Q: How does a nanobody grip a surface where positively charged lysines and arginines lie among hydrophobic side chains? The target is an HSR domain-containing protein from Boreoeutheria, possibly a single domain of it.

Target sequence: MFSLVQNKKISHEAFLNHFKQNKVEISNTITELFPFLESLRDCSLIMEESYNDSQEAHRNLIPVGKVVYNTLCCLEKNFGRSLLQVLFSRVHLKEYPDLIHLSKQRREKSREPA

Starting nanobody: QVQLVESGGGLVQPGGSLRLSCAASGFTFDDYNMGWFRQDPGKEREFVAALLWLDDSPAYADSVKGRFTISRDNAKNTLYLQMNNPKPEDTAVYYCARSDYVFTKDYEKAYDYWGQGTQVTVSS

The two are predicted to dock like this:
């Protein structure tokens, strides 16, 4: 039975599964490597070696979306609260506006307009 | 109708304390992210603190961390900001805000409803 009332809070594990299922969509919203890579390095979510490898891949004409996708695959091992706070930070949401939709609580419906 | 009404602002001395309240109505209070922002005249609105719905945790701007505490009382539909050891730089209009996003703390455009604001003035 499905209720139309507000649902319980989304668990960390449920959000991790959403992250894993949507890496391509996330990669499509992150259209520039700056500030994505720098934010992750500065917060120690990727190592300097991984940062340098990603920049080198882009210099060798690998598209931004592919570089981002590969970075997200590496981050799955360390998925946690710190990653969520960096990924959905103000800096990223200003630069990558479509990213915010991955943080929205699903509501059964919006109210009808007048 | 969604309403957020701030209160508790006023004049406070440096090193003192003040507690702001935000009375919420028109929605299921504990289903949303709630936050405090502040604004000086002529400046952009600045993030202060948020209570994140996704993991029930508080988040703070670096400038207030260790001095301010955000909390909520779901029985009273009220959000609080405890301001300990305020500094002159904390002088601003403080706004309560609501967000439908489950894990967005400091992005003001993610907040869809805002209170009228309450003035806090920290004097020397």
């Amino acid at each position: 039975m499905f209720s139309l009332v507000q649902n319980k809070k989304i668990s960390h594990e449920a959000f991790l599964n959403h992250f894993k299922q949507n890496k391509v969509e996330i990669s499509n919203t992150i259209t520039e490597l700056f500030p994505f890579l720098e934010s992750l390095r500065d917060c120690s979510l990727i190592m300097e070696e991984s940062y340098n490898d990603s920049q080198e891949a882009h210099r060798n004409l690998i598209p931004v979306g592919k570089v981002v996708y590969n970075t997200l695959c590496c981050l799955e091992k360390n998925f946690g609260r710190s990653l969520l706070q960096v990924l959905f930070s103000r800096v990223h949401l200003k630069e990558y506006p479509d990213l915010i939709h991955l943080s929205k609580q699903r509501r059964e419906k919006s109210r009808e307009p007048a | 109708q969604v309403q957020l009404v701030e209160s508790g602002g006023g004049l406070v001395q440096p090193g003192g304390s003040l507690r702001l309240s935000c009375a919420a109505s028109g929605f299921t209070f504990d289903d949303y992210n709630m936050g405090w922002f502040r604004q000086d005249p002529g400046k952009e609105r600045e993030f202060v603190a948020a209570l994140l719905w996704l993991d029930d945790s508080p988040a703070y701007a670096d400038s207030v961390k260790g001095r301010f505490t955000i909390s909520r009382d779901n029985a009273k539909n009220t959000l609080y900001l405890q301001m300990n050891n305020p500094k002159p730089e904390d002088t601003a209009v403080y706004y309560c805000a609501r967000s439908d996003y489950v894990f967005t703390k400091d992005y003001e455009k993610a907040y869809d409803y805002w209170g009228q604001g309450t003035q806090v003035t920290v004097s020397s």

A: It has to cover nonpolar surface without stranding charges away from water or a partner. In the starting model, the binder approaches mainly through its CDR2 and CDR3 loops. All structures and binding effects described here are computed, not measured. Numbering is sequential along each chain and follows no antibody scheme.

Q: What comes of Leu52→Lys + Phe103→Asn + Glu108→His, spanning the binder's CDR2 and CDR3?

A: Predicted binding is greatly reduced, so the start remains the working design. Binder Leu52 only grazes the target, but Phe103 rests against target Leu84 and Gln85, and Glu108 pairs with target Arg90. No reliable pose emerges for the variant. Losing a ring and an acid while adding a positive charge could all contribute.

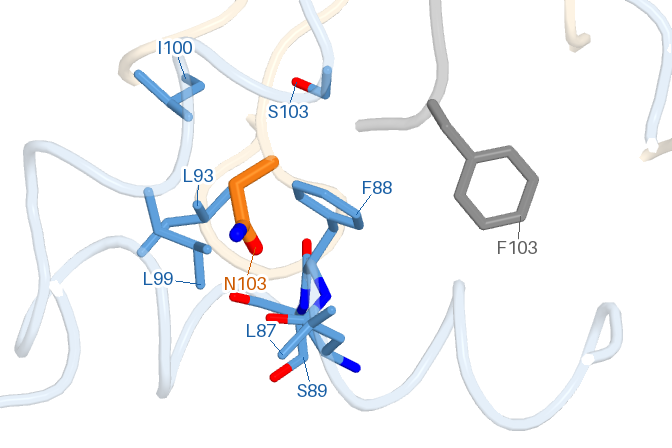
Phe103→Asn is overlaid on the earlier pose near target Phe88 and Leu93, with the old side chain gray, the new orange and target residues blue. Dashes in these pictures mark polar contacts in a single prediction; the text goes by what most predictions agree on, which may be fewer bonds.

Q: And Tyr101→His + Val102→Glu, in CDR3?

A: This pair is predicted to bind more tightly and becomes the working design. Binder His101 keeps contact with target Ile100 and Lys104 and hydrogen-bonds to Ser103. Binder Glu102 retains the backbone bond to target Ser103 and forms a salt bridge with Arg107, which binder Asp100 gives up. Better polar matching may explain the gain, though neither replacement is tested alone.

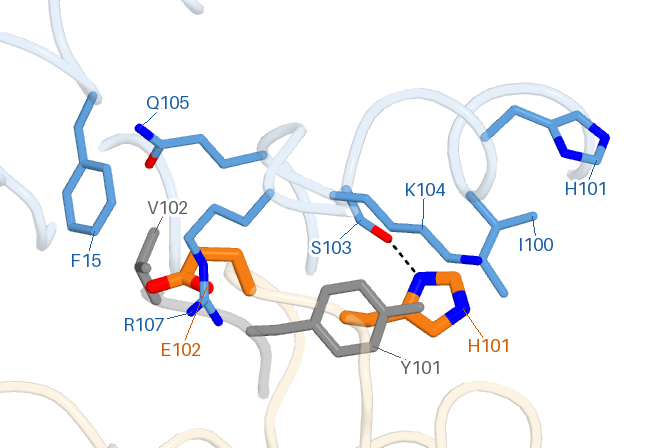
Tyr101→His + Val102→Glu are shown with target Ser103, Lys104 and Arg107.

Q: What does Asp31→Asn do in CDR1?

A: Predicted binding is essentially unchanged, and the replacement is not kept. The residue's backbone hydrogen bond moves from target Arg107 to Gln105. A backbone contact needs no particular side chain, which may explain the tolerance.

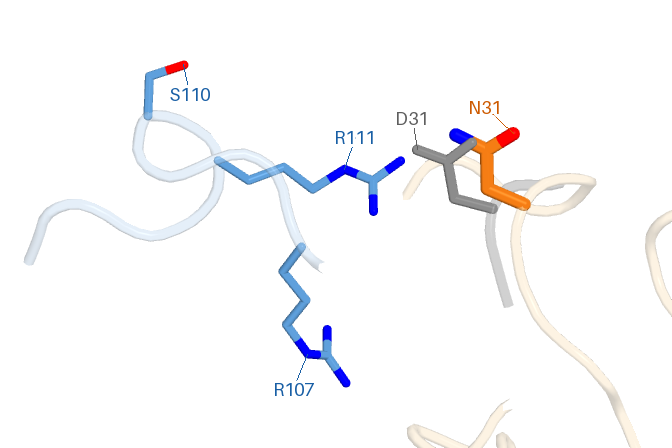
Asp31→Asn is shown with target Arg107, Ser110 and Arg111.

Q: How about Glu102→Ile + Tyr107→Gln, both in CDR3?

A: The calculation strongly disfavors it. In the working design, binder Glu102 pairs with target Arg107, while Tyr107 lies against target Arg90, Leu93, Lys94 and Ile100. Isoleucine lacks the charge and glutamine the broad ring, but the variant cannot be placed reliably, so its contacts are unknown.

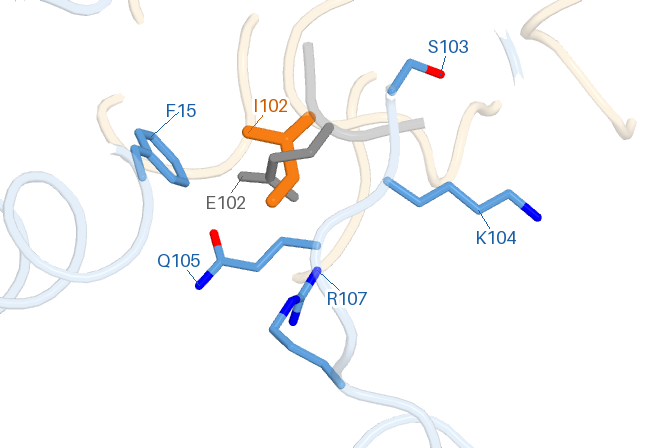
Glu102→Ile is overlaid on the earlier pose beside target Phe15, Lys104 and Arg107.

Q: Suppose Asp31→Gln + Phe103→Asn + Asp106→Trp, across CDR1 and CDR3?

A: That is predicted to be severely damaging, with no dependable pose. Binder Phe103 now sits among target Phe15, His18, Leu84 and Phe88, a largely nonpolar pocket that asparagine would probably fill poorly. Binder Asp106 hydrogen-bonds to the backbone of target Arg90, so its loss may also matter.

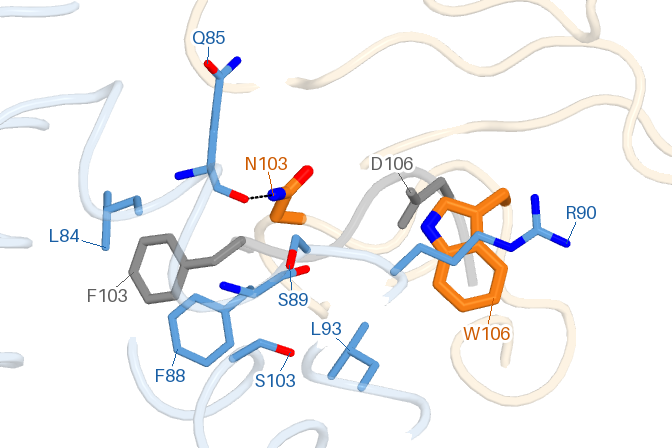
Phe103→Asn + Asp106→Trp are shown with target Leu84, Phe88 and Arg90.

Q: What about Leu54→Phe + Asp100→Tyr + Tyr107→Val, in CDR2 and CDR3?

A: It underperforms badly in silico and yields no trustworthy complex. Beforehand, binder Leu54 touches target Asn7, Lys8 and Ser11, and Asp100 forms a salt bridge with target Lys104. Tyrosine cannot supply that charge, and valine probably covers too little of the patch under binder Tyr107.

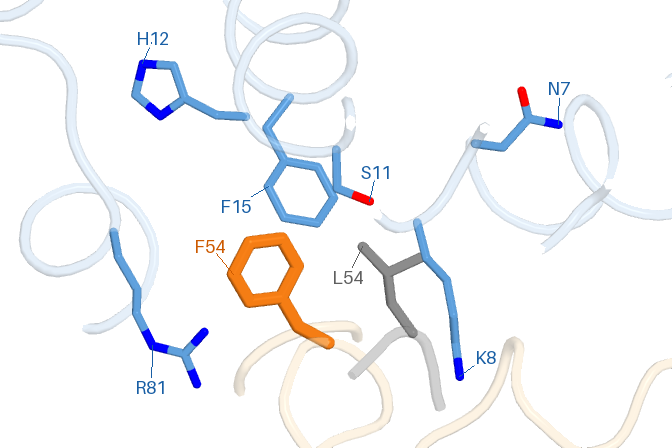
Leu54→Phe is shown with target Asn7, Lys8 and Ser11.

Q: And Leu54→Tyr + Phe103→Tyr + Asp106→Gln, in the same loops?

A: This design is predicted to bind more weakly and is set aside. Binder Tyr54 reaches target Ile10, Phe15 and Arg81, and Tyr103 stays in the pocket, adding a hydrogen bond to target Gln105. Binder Gln106, however, loses the bond to target Arg90 and hardly meets it. That loss, or the cost of burying a hydroxyl, may outweigh the new contacts.

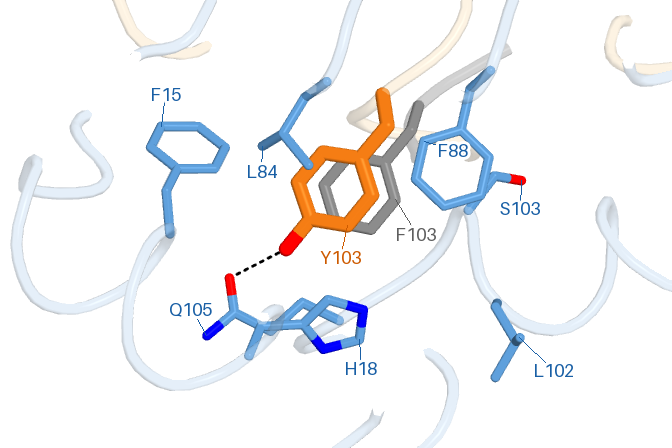
Phe103→Tyr is shown among target Phe15, His18, Phe88 and Gln105.

Q: How does Asp31→Gln + Tyr107→Gln fare?

A: Predicted binding is sharply reduced, and no credible pose remains. Since binder position 31 tolerates a similar amide, suspicion falls on removing the Tyr107 ring from the patch around target Leu93, though the pair does not isolate it.

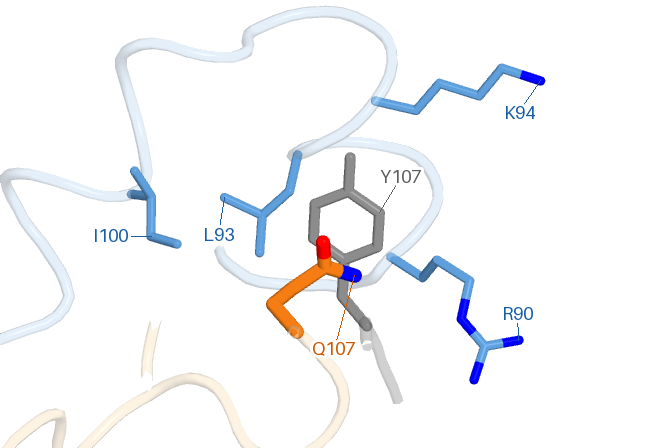
Tyr107→Gln is shown with target Arg90, Leu93, Lys94 and Ile100.

Q: What of Asp55→Trp alone, in CDR2?

A: It is predicted to be highly damaging. Binder Asp55 forms a salt bridge with target Arg81, whereas the tryptophan variant has no reliable placement. Lost charge pairing, added bulk or both could be responsible.

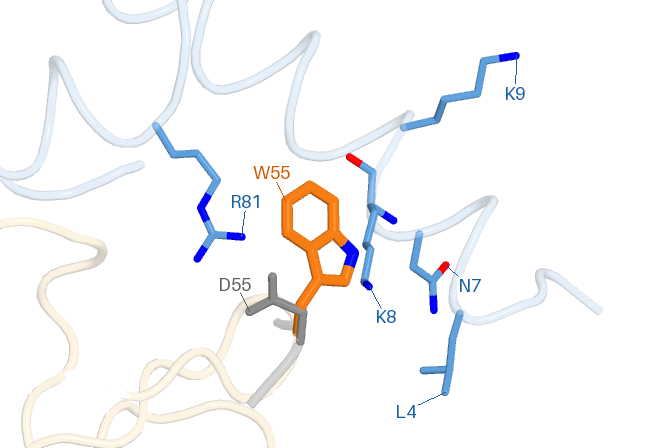
Asp55→Trp is overlaid on the earlier pose near target Lys8, Lys9 and Arg81.

Q: And Asp100→Trp, in CDR3?

A: This too is heavily disfavored by the calculation, leaving the pose uncertain. The binder gives up its salt bridge to target Lys104, which suggests that a small acid suits this spot much better than a large neutral ring.

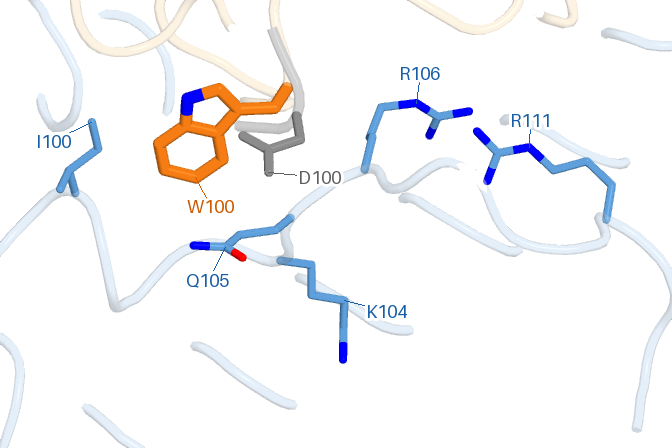
Asp100→Trp is shown with target Lys104, Gln105 and Arg111.

Q: What happens with Lys105→Val, also in CDR3?

A: It is predicted to be advantageous and joins the working design. Binder Lys105 touches and hydrogen-bonds to target Gln85, while valine makes no lasting contact. Elsewhere, binder Leu52 settles against target Arg81 and Asp100 gains a backbone bond to target Gln105, but other contacts lapse. The contacts offer no clear explanation; removing a positive charge near a basic surface may help.

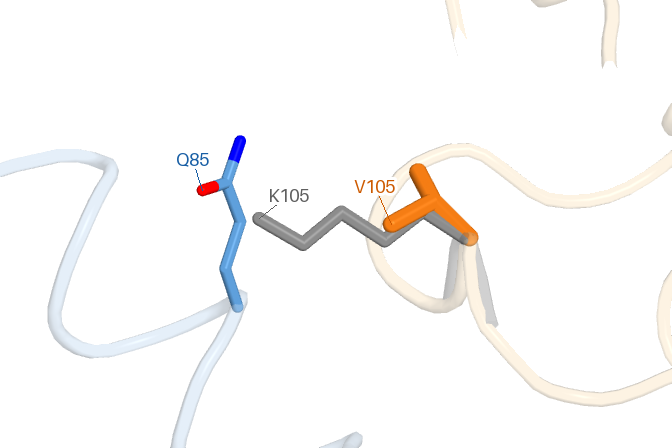
Lys105→Val is shown beside target Gln85.

Q: How about Leu52→Arg + Asp55→Val + Tyr107→His, in CDR2 and CDR3?

A: The design is predicted to bind far more weakly, without a convincing pose. Binder Leu52 and Asp55 both engage target Arg81, so adding a positive charge while removing the acid plausibly causes repulsion. Histidine also offers target Arg90, Leu93 and Lys94 a smaller ring.

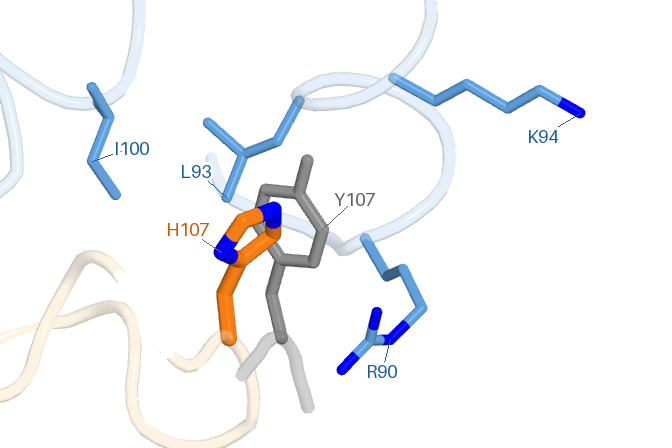
Tyr107→His is shown with target Arg90, Leu93 and Lys94.

Q: What if His101→Tyr + Glu102→Val restores those starting residues?

A: Predicted binding is greatly reduced, so His101 and Glu102 stay. Packing is much the same, but binder position 101 loses hydrogen bonds to the target backbone at Ser103 and Lys104, and positions 100 and 102 lose theirs to target Gln105. Glu102 has no salt bridge in the current working design, so hydrogen bonding seems the likelier benefit of the pair.

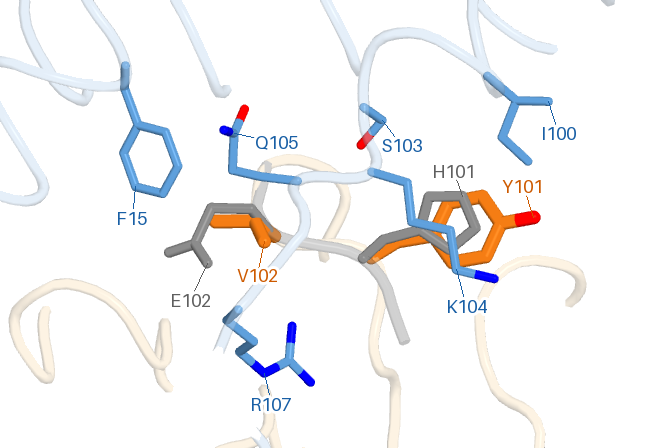
His101→Tyr + Glu102→Val are shown with target Ser103, Lys104 and Gln105.

Q: And Leu52→Trp + Leu54→Tyr + Lys109→Asn, across CDR2 and CDR3?

A: It outperforms the working design in silico, and all three replacements carry forward. As the pose shifts, binder position 52 moves from target Arg81 to Gln85, and position 54 leaves target Asn7, Lys8 and Ser11 for Phe15 and Arg81. Binder position 109 only brushes target Ile100, before and after. Aromatic packing and one less positive charge are both plausible contributors.

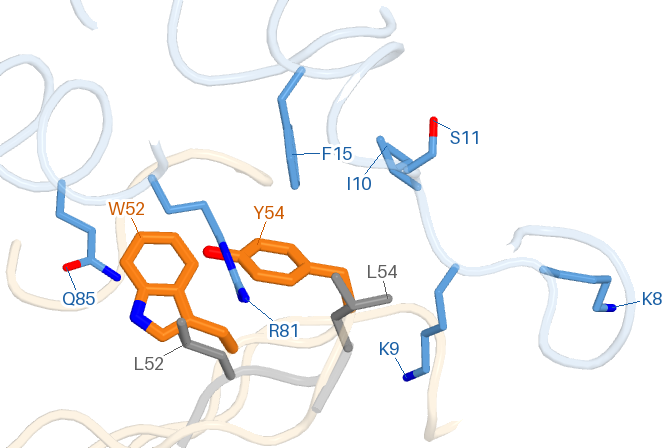
Leu52→Trp + Leu54→Tyr are shown with target Phe15, Arg81 and Gln85.

Q: What follows from Tyr54→Gln + Asp55→Glu + Glu102→Trp?

A: The calculation strongly disfavors this combination. Binder Gln54 abandons target Phe15 and Arg81 for Lys9 and Ile10, while Glu55 preserves the bridge to target Arg81. Binder Trp102 keeps its backbone bond but trades target Lys104 for packing against Ile10, Phe15 and Gln105. These new contacts apparently fail to make up for the old ones.

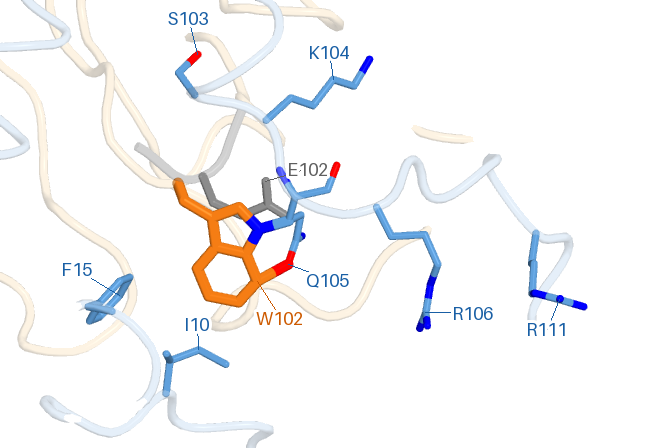
Glu102→Trp is shown with target Ile10, Phe15 and Gln105.

Q: How does Trp53→Tyr + Tyr54→Trp + Glu108→Asp compare, in CDR2 and CDR3?

A: It is predicted to be tolerated, with about the same binding, and is not adopted. Binder Trp54 still covers target Phe15 and Arg81. Binder Tyr53 loses the contacts with target Lys9 and Ile10, and the shorter Asp108 loses the bridge to target Arg90. Those contacts seem dispensable, unless Trp54 compensates.

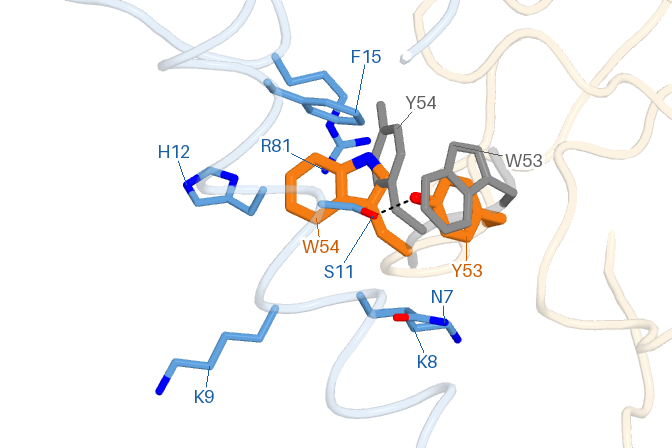
Trp53→Tyr + Tyr54→Trp are shown with target Lys9, Phe15 and Arg81.

Q: What about Tyr107→Lys by itself?

A: It is predicted to be very damaging, and no reliable pose results. This isolates binder Tyr107, whose ring lies against target Leu93, Ile100, Arg90 and Lys94. Lysine removes that flat surface and probably brings a positive charge close to the basic pair.

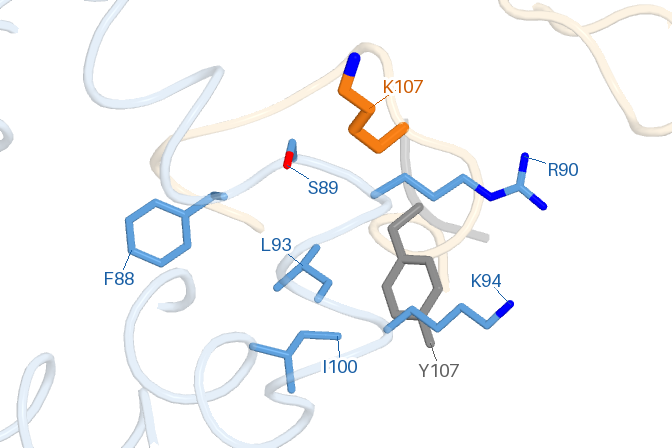
Tyr107→Lys is shown with target Arg90, Leu93, Lys94 and Ile100.

Q: And Glu102→Tyr + Thr104→Ser, within CDR3?

A: Predicted binding is reduced, and the working design stands. In a shifted pose, binder Tyr102 loses contact with target Lys104 and the hydrogen bond to the Gln105 backbone. Binder Ser104 still bonds to the backbone of target Phe88 but no longer touches target Leu93 or Ser103, perhaps for lack of threonine's methyl group.

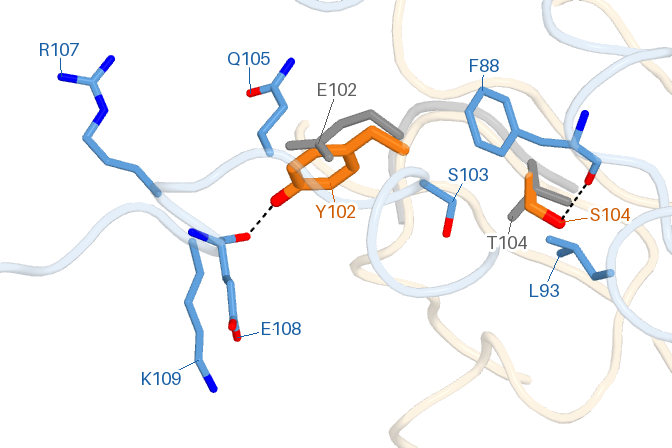
Glu102→Tyr + Thr104→Ser are shown with target Phe88, Leu93 and Gln105.

Q: What does Asp31→Asn + Tyr107→His give?

A: It underperforms by a wide margin in silico. Binder position 31, by now without a steady contact, gains a backbone bond to target Arg107, but His107 retains only target Leu93 from tyrosine's patch. The pose shifts, and binder Trp52 and Thr104 lose packing as well. The smaller, more polar ring is the likely cause, given the earlier tolerance of Asn31.

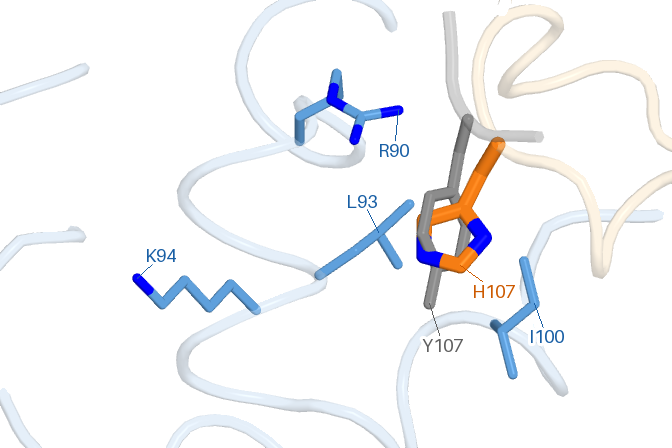
Tyr107→His is shown with target Arg90, Leu93, Lys94 and Ile100.

Q: Which design comes out best overall?

A: The one carrying Leu52→Trp + Leu54→Tyr + Tyr101→His + Val102→Glu + Lys105→Val + Lys109→Asn. It is predicted to bind far more tightly than the start, with a confidently modelled interface.

Final nanobody: QVQLVESGGGLVQPGGSLRLSCAASGFTFDDYNMGWFRQDPGKEREFVAALWWYDDSPAYADSVKGRFTISRDNAKNTLYLQMNNPKPEDTAVYYCARSDHEFTVDYENAYDYWGQGTQVTVSS

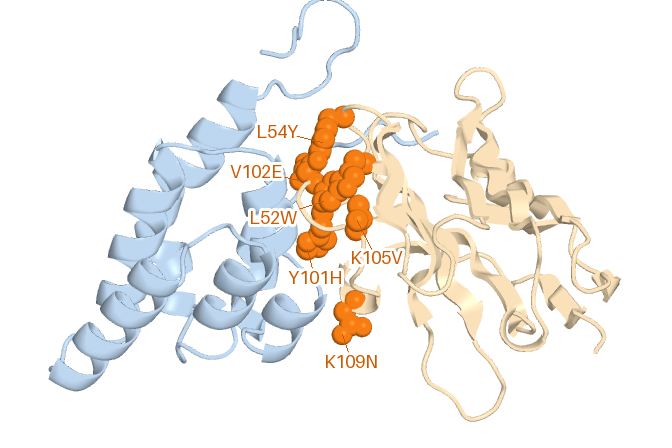
The whole final complex shows the target in pale blue, the binder in pale orange and the side chains that differ from the start as orange spheres.

Q: So what does this target want from a binder?

A: The predictions favor a CDR3 with two aromatic anchors: Phe103 in the pocket of target Phe15, His18, Leu84 and Phe88, and Tyr107 across target Arg90, Leu93, Lys94 and Ile100. The case for Tyr107 is firmer, since Phe103 is never replaced alone. Binder His101 and Glu102 are favored together, hydrogen-bonding along the target from Ile100 to Gln105, with binder Thr104 packed against target Phe88 and Leu93. In CDR2, tyrosine or tryptophan at 54 appears to suit target Phe15 and Arg81.

Around these, the calculation favors acids: binder Asp55 facing target Arg81, Asp100 facing target Lys104 and, less certainly, Asp106 at the backbone of target Arg90. It also favors valine over lysine at binder position 105, while positions 31, 53 and 108 appear more forgiving. The changes to avoid, by these predictions, are shrinking or removing the anchor rings, trading the acids for bulky neutral side chains and, probably, adding positive charge against this basic surface.